Scientist: What is the target?

Colleague: A cyanobacterial protein containing a DUF3598 domain.

Scientist: The target sequence is MSEIANYQVFPKHVGHWEGTVRFLDAQLQETKHYKINQEFAAVAGKWVITNTYGFADGTSLTHSFDVIPTGKGQVEVHSTEARFSETRMKAGEYGEDTVIFQVINSTTGHIQESETITLIQENSAALPQKRVRTAQLFQPDGVFKGLLVIEERRIS

The starting minibinder is SETIVEKLLKALEELAKKVDPEASEEIKKIRKRFQKAKEIFDDDDGTIKDILQALRDFAKKYPEYKDKVKDAVLGQLDEEEQKKLAEFAKKI

Structure prediction before any mutation:
């Protein structure tokens, strides 16, 4: 198992992020948007991602993921949430600023989500303060469902 | 026409009326959580699986309500929908 210290992009994601998610349907019309808060933590040879979706009435929904190094800039992603029970999740680093994340349906073999995550380095910052995530979403049978556009800032 | 998620949320509402106040508050929290999950995730199958897991956990905590949970859920669904739920229950 590769040490997380040997990765180039995942360590730059460590921290707390806040942003918005926009969902565009199959006709590319925005039909949903909501807030997201994410903790990205290095823990004992892996990373743990915790997503929190907050609502106006003060309640929240939380999803957690283990991000486990498999070497060569690649990781496996795991969750115990029932909605991920028929999925295989993985990601890889590309260049110095990009991760590609995929959710694959274990039963059909189709990609359910393919997400590109790019860190935006501003000239004056020591660490990236922004990132953009864009994803194509598909039904389990491979039919195109829509897009996610996610814009996040590091919380100072 | 109602979706399976909408029918399950309705089943949770009915179940909350048929159990003691402590268990009722837990069912109301489950319903509220998954009403919101439906609103933000475009993934009804995933939400169905999550509701089934929550109901499984509830029935473990309150075994005396196991039959009421089953009756509330099955009472909202037709035969084809019940078959789909049974398939999902095997996979979670």
């Amino acid at each position: 198992m590769s040490e997380i210290a040997n990765y180039q992009v995942f360590p730059k994601h460590v921290g707390h992020w806040e942003g918005t998610v926009r969902f565009l349907d199959a006709q590319l019309q925005e039909t949903k948007h909501y807030k997201i808060n994410q903790e990205f933590a290095a823990v004992a040879g892996k990373w743990v991602i915790t997503n929190t979706y907050g609502f106006a009435d003060g309640t929240s929904l939380t999803h957690s993921f283990d991000v486990i190094p498999t070497g060569k800039g690649q990781v496996e992603v795991h969750s115990t949430e029932a909605r991920f029970s028929e999925t295989r999740m993985k990601a890889g680093e590309y260049g110095e600023d990009t991760v590609i994340f995929q959710v694959i349906n274990s039963t059909t073999g189709h990609i359910q989500e393919s997400e590109t995550i790019t860190l935006i380095q501003e000239n004056s910052a020591a660490l990236p303060q922004k990132r953009v995530r864009t994803a194509q979403l598909f039904q389990p049978d491979g039919v195109f469902k829509g897009l996610l556009v996610i814009e996040e800032r590091r919380i100072s | 026409s109602e979706t399976i998620v909408e029918k399950l949320l309705k089943a949770l509402e009915e179940l909350a009326k048929k159990v003691d106040p402590e268990a009722s508050e837990e069912i109301k929290k489950i319903r509220k959580r998954f009403q919101k999950a439906k609103e933000i995730f475009d993934d009804d199958d995933g939400t169905i699986k999550d509701i089934l897991q929550a109901l499984r956990d509830f029935a473990k905590k309150y075994p005396e309500y196991k039959d009421k949970v089953k009756d509330a859920v099955l009472g909202q669904l037709d035969e084809e929908e019940q078959k789909k739920l049974a398939e999902f229950a095997k996979k979670i």

Where is the site?

Colleague: It spans target strands carrying K32, Y34, Y53, F55, T59, S60, L61, H63 and K145, and loops carrying D57, A82, R83, S85 and E86. All structures and binding outcomes here are computed, not measured. Each mutant is compared with the parent, the best binder so far.

Scientist: What do the binder mutations R to A at position 33, K to M at 36 and D to L at 50 do?

Colleague: They greatly impair predicted binding. M36 gains packing, but the salt bridges to target D57 and R83 vanish, and A33 hardly reaches target L61. Grease probably cannot replace those charge pairs.

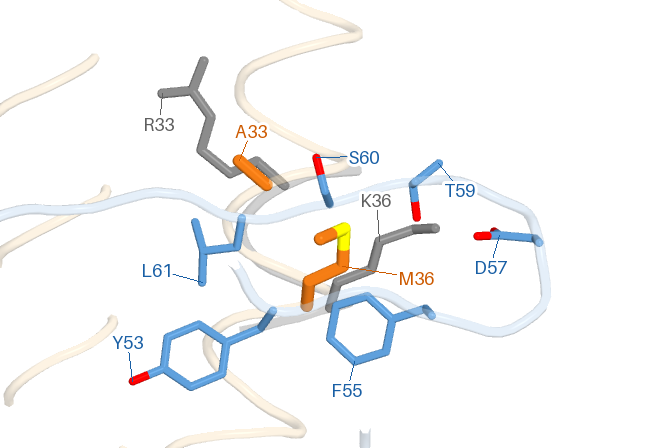
K to M at 36 and R to A at 33 near target F55, D57 and L61, with old side chains gray, new ones orange and target residues blue. Each close-up shows one of several predicted models, with close polar atoms joined by dashes; the text goes by what most predictions agree on, which may be fewer bonds.

Scientist: Can A to G at position 37, I to E at 40 and T to I at 47 out-bind the parent?

Colleague: No, the prediction falls far short, with no reliable placement. The mutations put charge where I40 meets target Y34 and F55, remove the hydroxyl bonding to target R83, and may loosen helix 2.

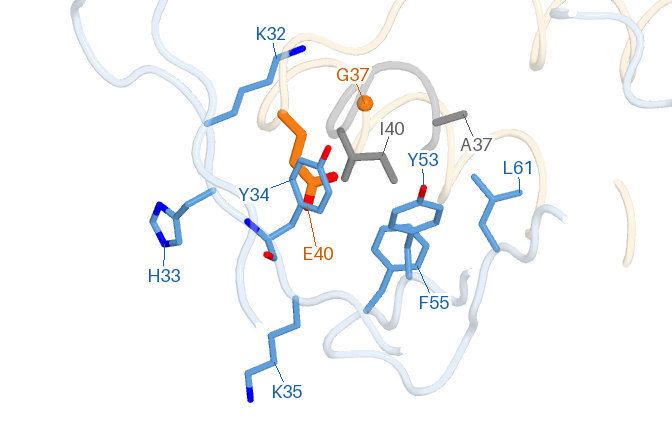
I to E at 40 and A to G at 37, overlaid on the parent's pose near target Y34, F55 and L61.

Scientist: Are K to N at position 32 and G to A at 46 likely to be harmful?

Colleague: No, they are predicted to help, and this becomes the parent. Binder position 32 gives up its salt bridge to target D57, but A46, in helix 3, now rests against target R83. Its methyl may both fill a gap and steady the helix.

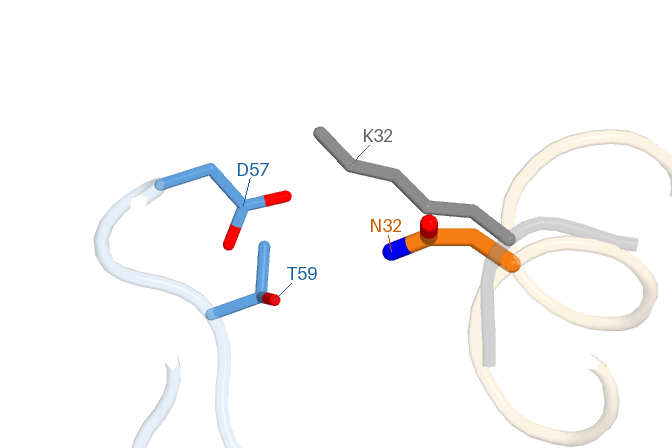
K to N at 32 beside target D57 and T59.

Scientist: Are K to F at position 36 and A to F at 37 a gain or a loss?

Colleague: A large predicted loss. Both rings find target Y53, but K36's bonds to target D57 and T59 disappear. Binder I40 and F41 each lose a contact, which suggests crowding.

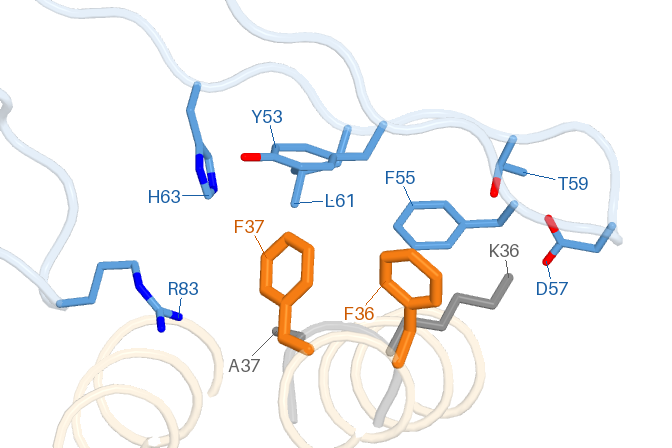
K to F at 36 and A to F at 37 near target Y53, F55 and D57.

Scientist: With K to R at position 49 and I to A at 92, should binding be worse than the parent's?

Colleague: Yes, it is expected to be worse. Arginine keeps the charge but loses the salt bridge to target E86, and the shortened final residue leaves target A82.

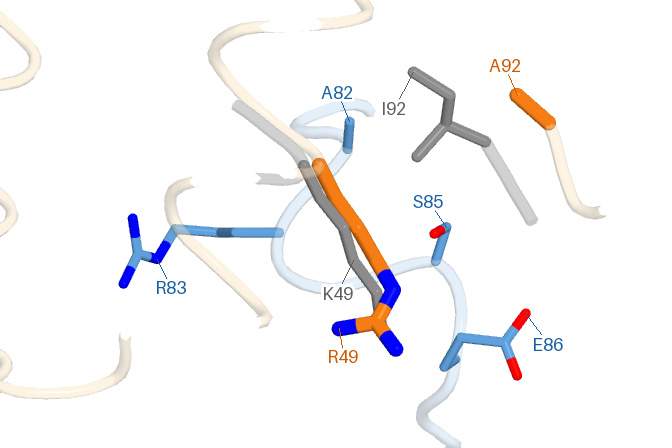
K to R at 49 and I to A at 92 near target A82 and E86.

Scientist: Do R to Q at position 33 and I to L at 40 make a tighter or looser binder?

Colleague: Tighter in the prediction, so both carry forward. Q33 stays against target L61 but drops a hydrogen bond to target T62's backbone. L40 meets target Y34, Y53 and F55, as isoleucine does. The contacts don't explain the gain.

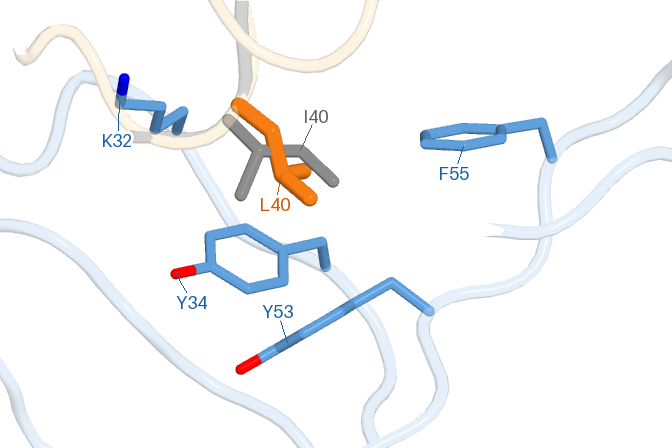
I to L at 40 against target Y34, Y53 and F55.

Scientist: What do D to Q at position 43, K to T at 49 and F to H at 88 do?

Colleague: They sharply impair predicted binding, leaving the placement uncertain. D43 and F88 only graze the target, so I suspect position 49, where threonine cannot replace lysine's salt bridge to target E86.

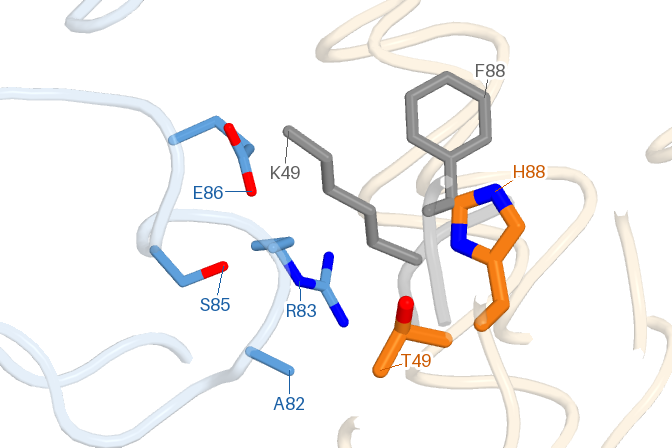
K to T at 49 and F to H at 88 near target A82 and E86.

Scientist: Can D to G at position 42 and F to L at 88 beat the parent?

Colleague: No, predicted binding falls short. Position 42 loses its backbone hydrogen bond to target K145, perhaps because glycine loosens the loop. Position 88 loses a faint touch on target E86.

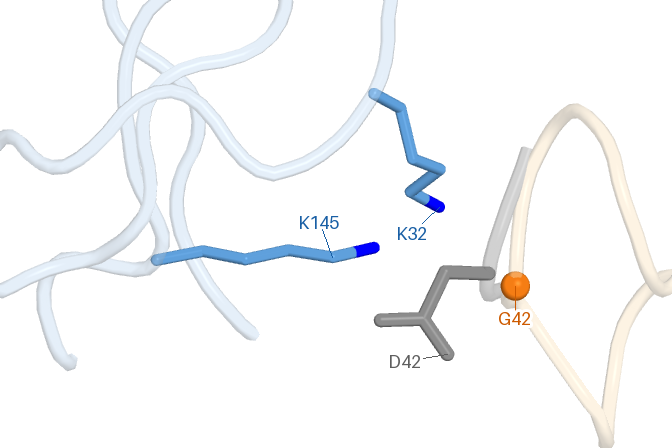
D to G at 42 near target K32 and K145.

Scientist: Would F to A at position 34, Q to K at 35 and F to L at 88 do harm?

Colleague: No, they are predicted to be beneficial, giving a new parent. Positions 34 and 35 make no lasting target contact, and L88 only brushes target E86, so the effect seems indirect. Binder N32 and Q33 gain hydrogen bonds to target T59 and S60, though two others are lost. L88's presence here hints that glycine caused the previous setback.

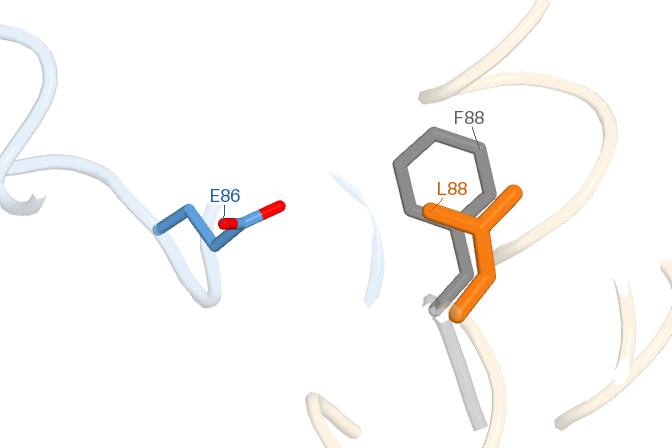
F to L at 88 near target E86.

Scientist: Are F to L at position 41 and A to L at 46 a gain or a loss?

Colleague: A heavy loss, as modelled. L41 keeps the backbone bond to target K145 but loses the ring's packing on target Y53 and H63. The larger L46 finds nothing beyond target R83.

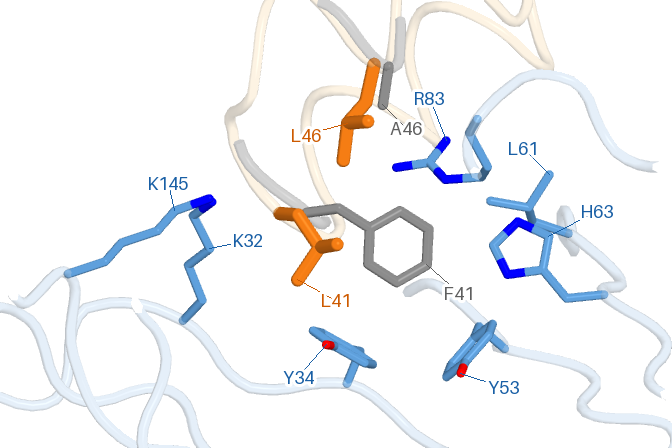
F to L at 41 and A to L at 46 near target Y53, H63 and R83.

Scientist: Should A to V at position 37, L to F at 40 and D to I at 50 bind worse than the parent?

Colleague: Yes, far worse by prediction. V37 adds no contact, F40 loses target Y53 and a backbone bond to target K32, and I50 cannot pair with target R83's charge.

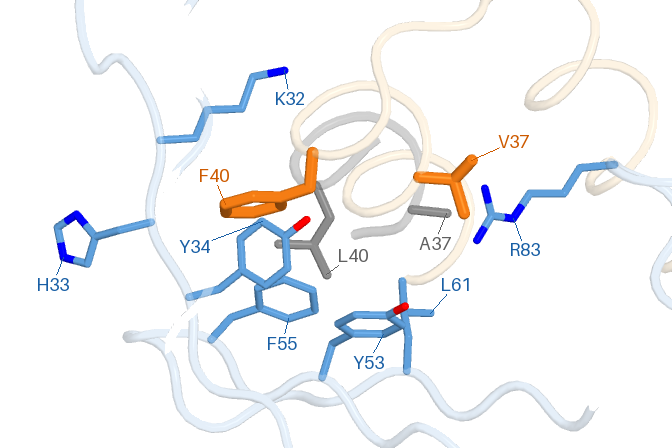
L to F at 40 and A to V at 37 near target Y34, Y53 and L61.

Scientist: Is the mutant with L to A at position 40 and A to V at 46 tighter or looser?

Colleague: Much looser, computationally. A40 no longer reaches target Y53. V46 still meets target R83, but its branching suits a helix less well than alanine.

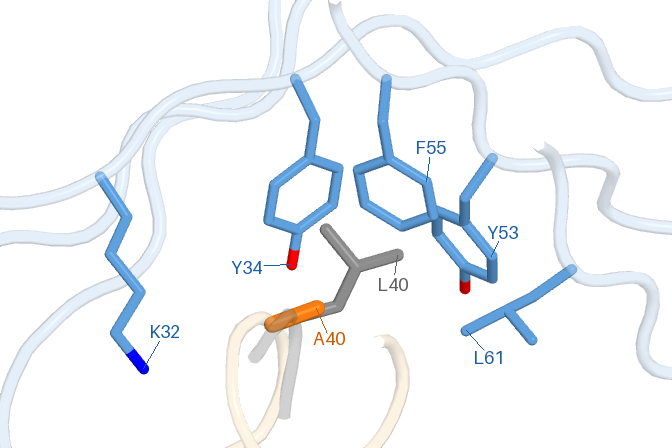
L to A at 40 near target Y34, Y53 and F55.

Scientist: What do Q to M at position 33, D to Q at 43 and A to Q at 46 do?

Colleague: They badly impair predicted binding, and no dependable pose emerges. Methionine lacks the amide that bonds to target S60's backbone, and Q46 may crowd target R83. D43 has no lasting contact to lose.

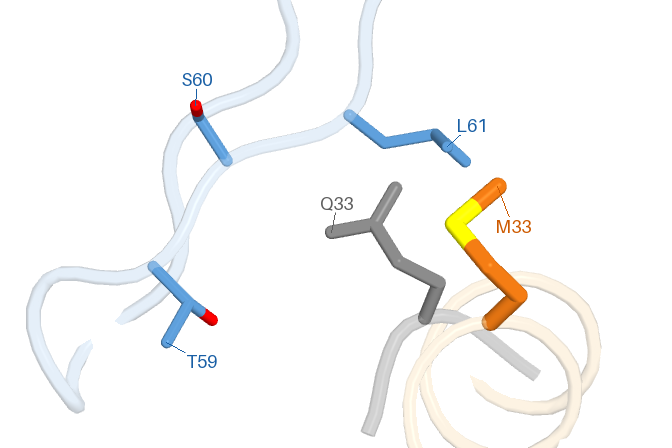
Q to M at 33 near target S60 and L61.

Scientist: Can L to M at position 40, D to R at 43 and D to N at 50 out-bind the parent?

Colleague: No, the prediction is far weaker. M40 keeps the aromatic contacts but not the backbone bond to target K32. R43 brings positive charge near target K145, and N50 trades the salt bridge to target R83 for backbone bonds. Electrostatics may be the problem.

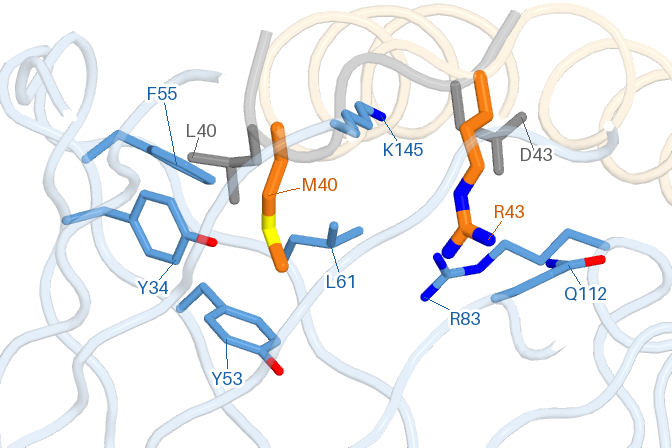
L to M at 40 and D to R at 43 near target Y53, F55 and K145.

Scientist: Are F to M at position 41 and D to T at 42 likely to hurt?

Colleague: Yes, they are predicted to hurt greatly. T42 adds contacts with target F23 and K145, but M41 loses target H63 and its own backbone bond to target K145. The ring again seems hard to replace.

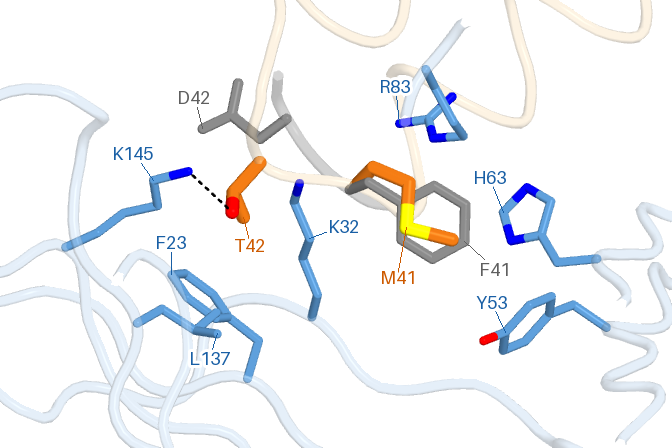
F to M at 41 and D to T at 42 near target F23, H63 and K145.

Scientist: Gain or loss for A to L at position 37 and D to G at 50?

Colleague: A large computed loss. L37 leans on target R83, but G50 abandons the salt bridge there and may weaken helix 3. Binder Q33 also loses target S60 and L61.

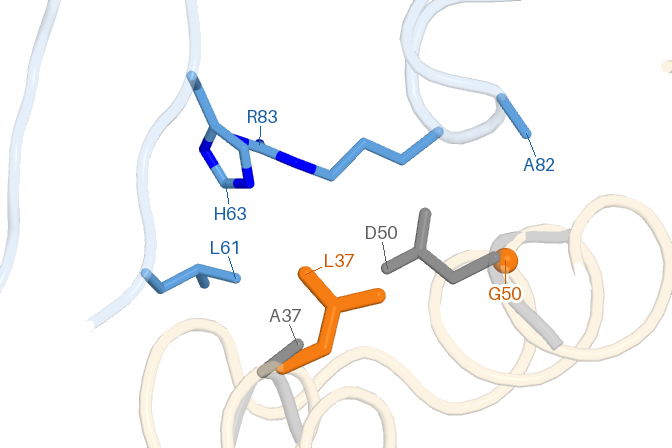
A to L at 37 and D to G at 50 near target L61, A82 and R83.

Scientist: Should Q to M at position 33 and L to E at 40 bind worse than the parent?

Colleague: Yes, that is the prediction. M33 keeps target L61 but loses the bond to target S60. E40 keeps only F55 of the three target aromatics, which probably disfavor a carboxylate.

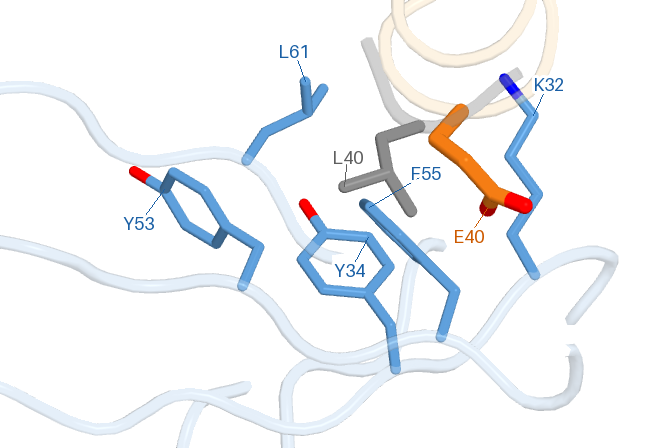
L to E at 40 near target Y34, Y53 and F55.

Scientist: Which design is best overall?

Colleague: The current parent, carrying N32, Q33, A34, K35, L40, A46 and L88. It has a confidently modelled interface and is predicted to bind far better than the start.

Its sequence is SETIVEKLLKALEELAKKVDPEASEEIKKIRNQAKKAKELFDDDDATIKDILQALRDFAKKYPEYKDKVKDAVLGQLDEEEQKKLAELAKKI

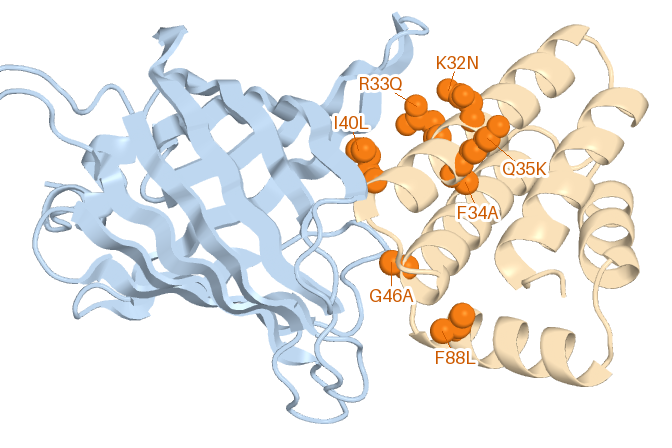
The final complex, with the target pale blue, the binder pale orange and side chains changed from the start as orange spheres.

Scientist: So what does this target want?

Colleague: Mutations come in groups, so single-position preferences are inferences. The predictions favor a hydrophobic core, with binder L40 on target Y34, Y53 and F55, and aromatic F41 on target Y53 and H63. Around it they favor charge pairs: binder K36 with target D57, D50 with target R83, and K49 and K91 with target E86. Binder amides at 32 and 33 supply hydrogen bonds, alanines suit 37 and 46, D42's backbone holds target K145, and I92 covers target A82.

They disfavor bulk at binder positions 37 and 46, charge at 40, losing the ring at 41, glycine at 42, and trading salt bridges for hydrophobic contact.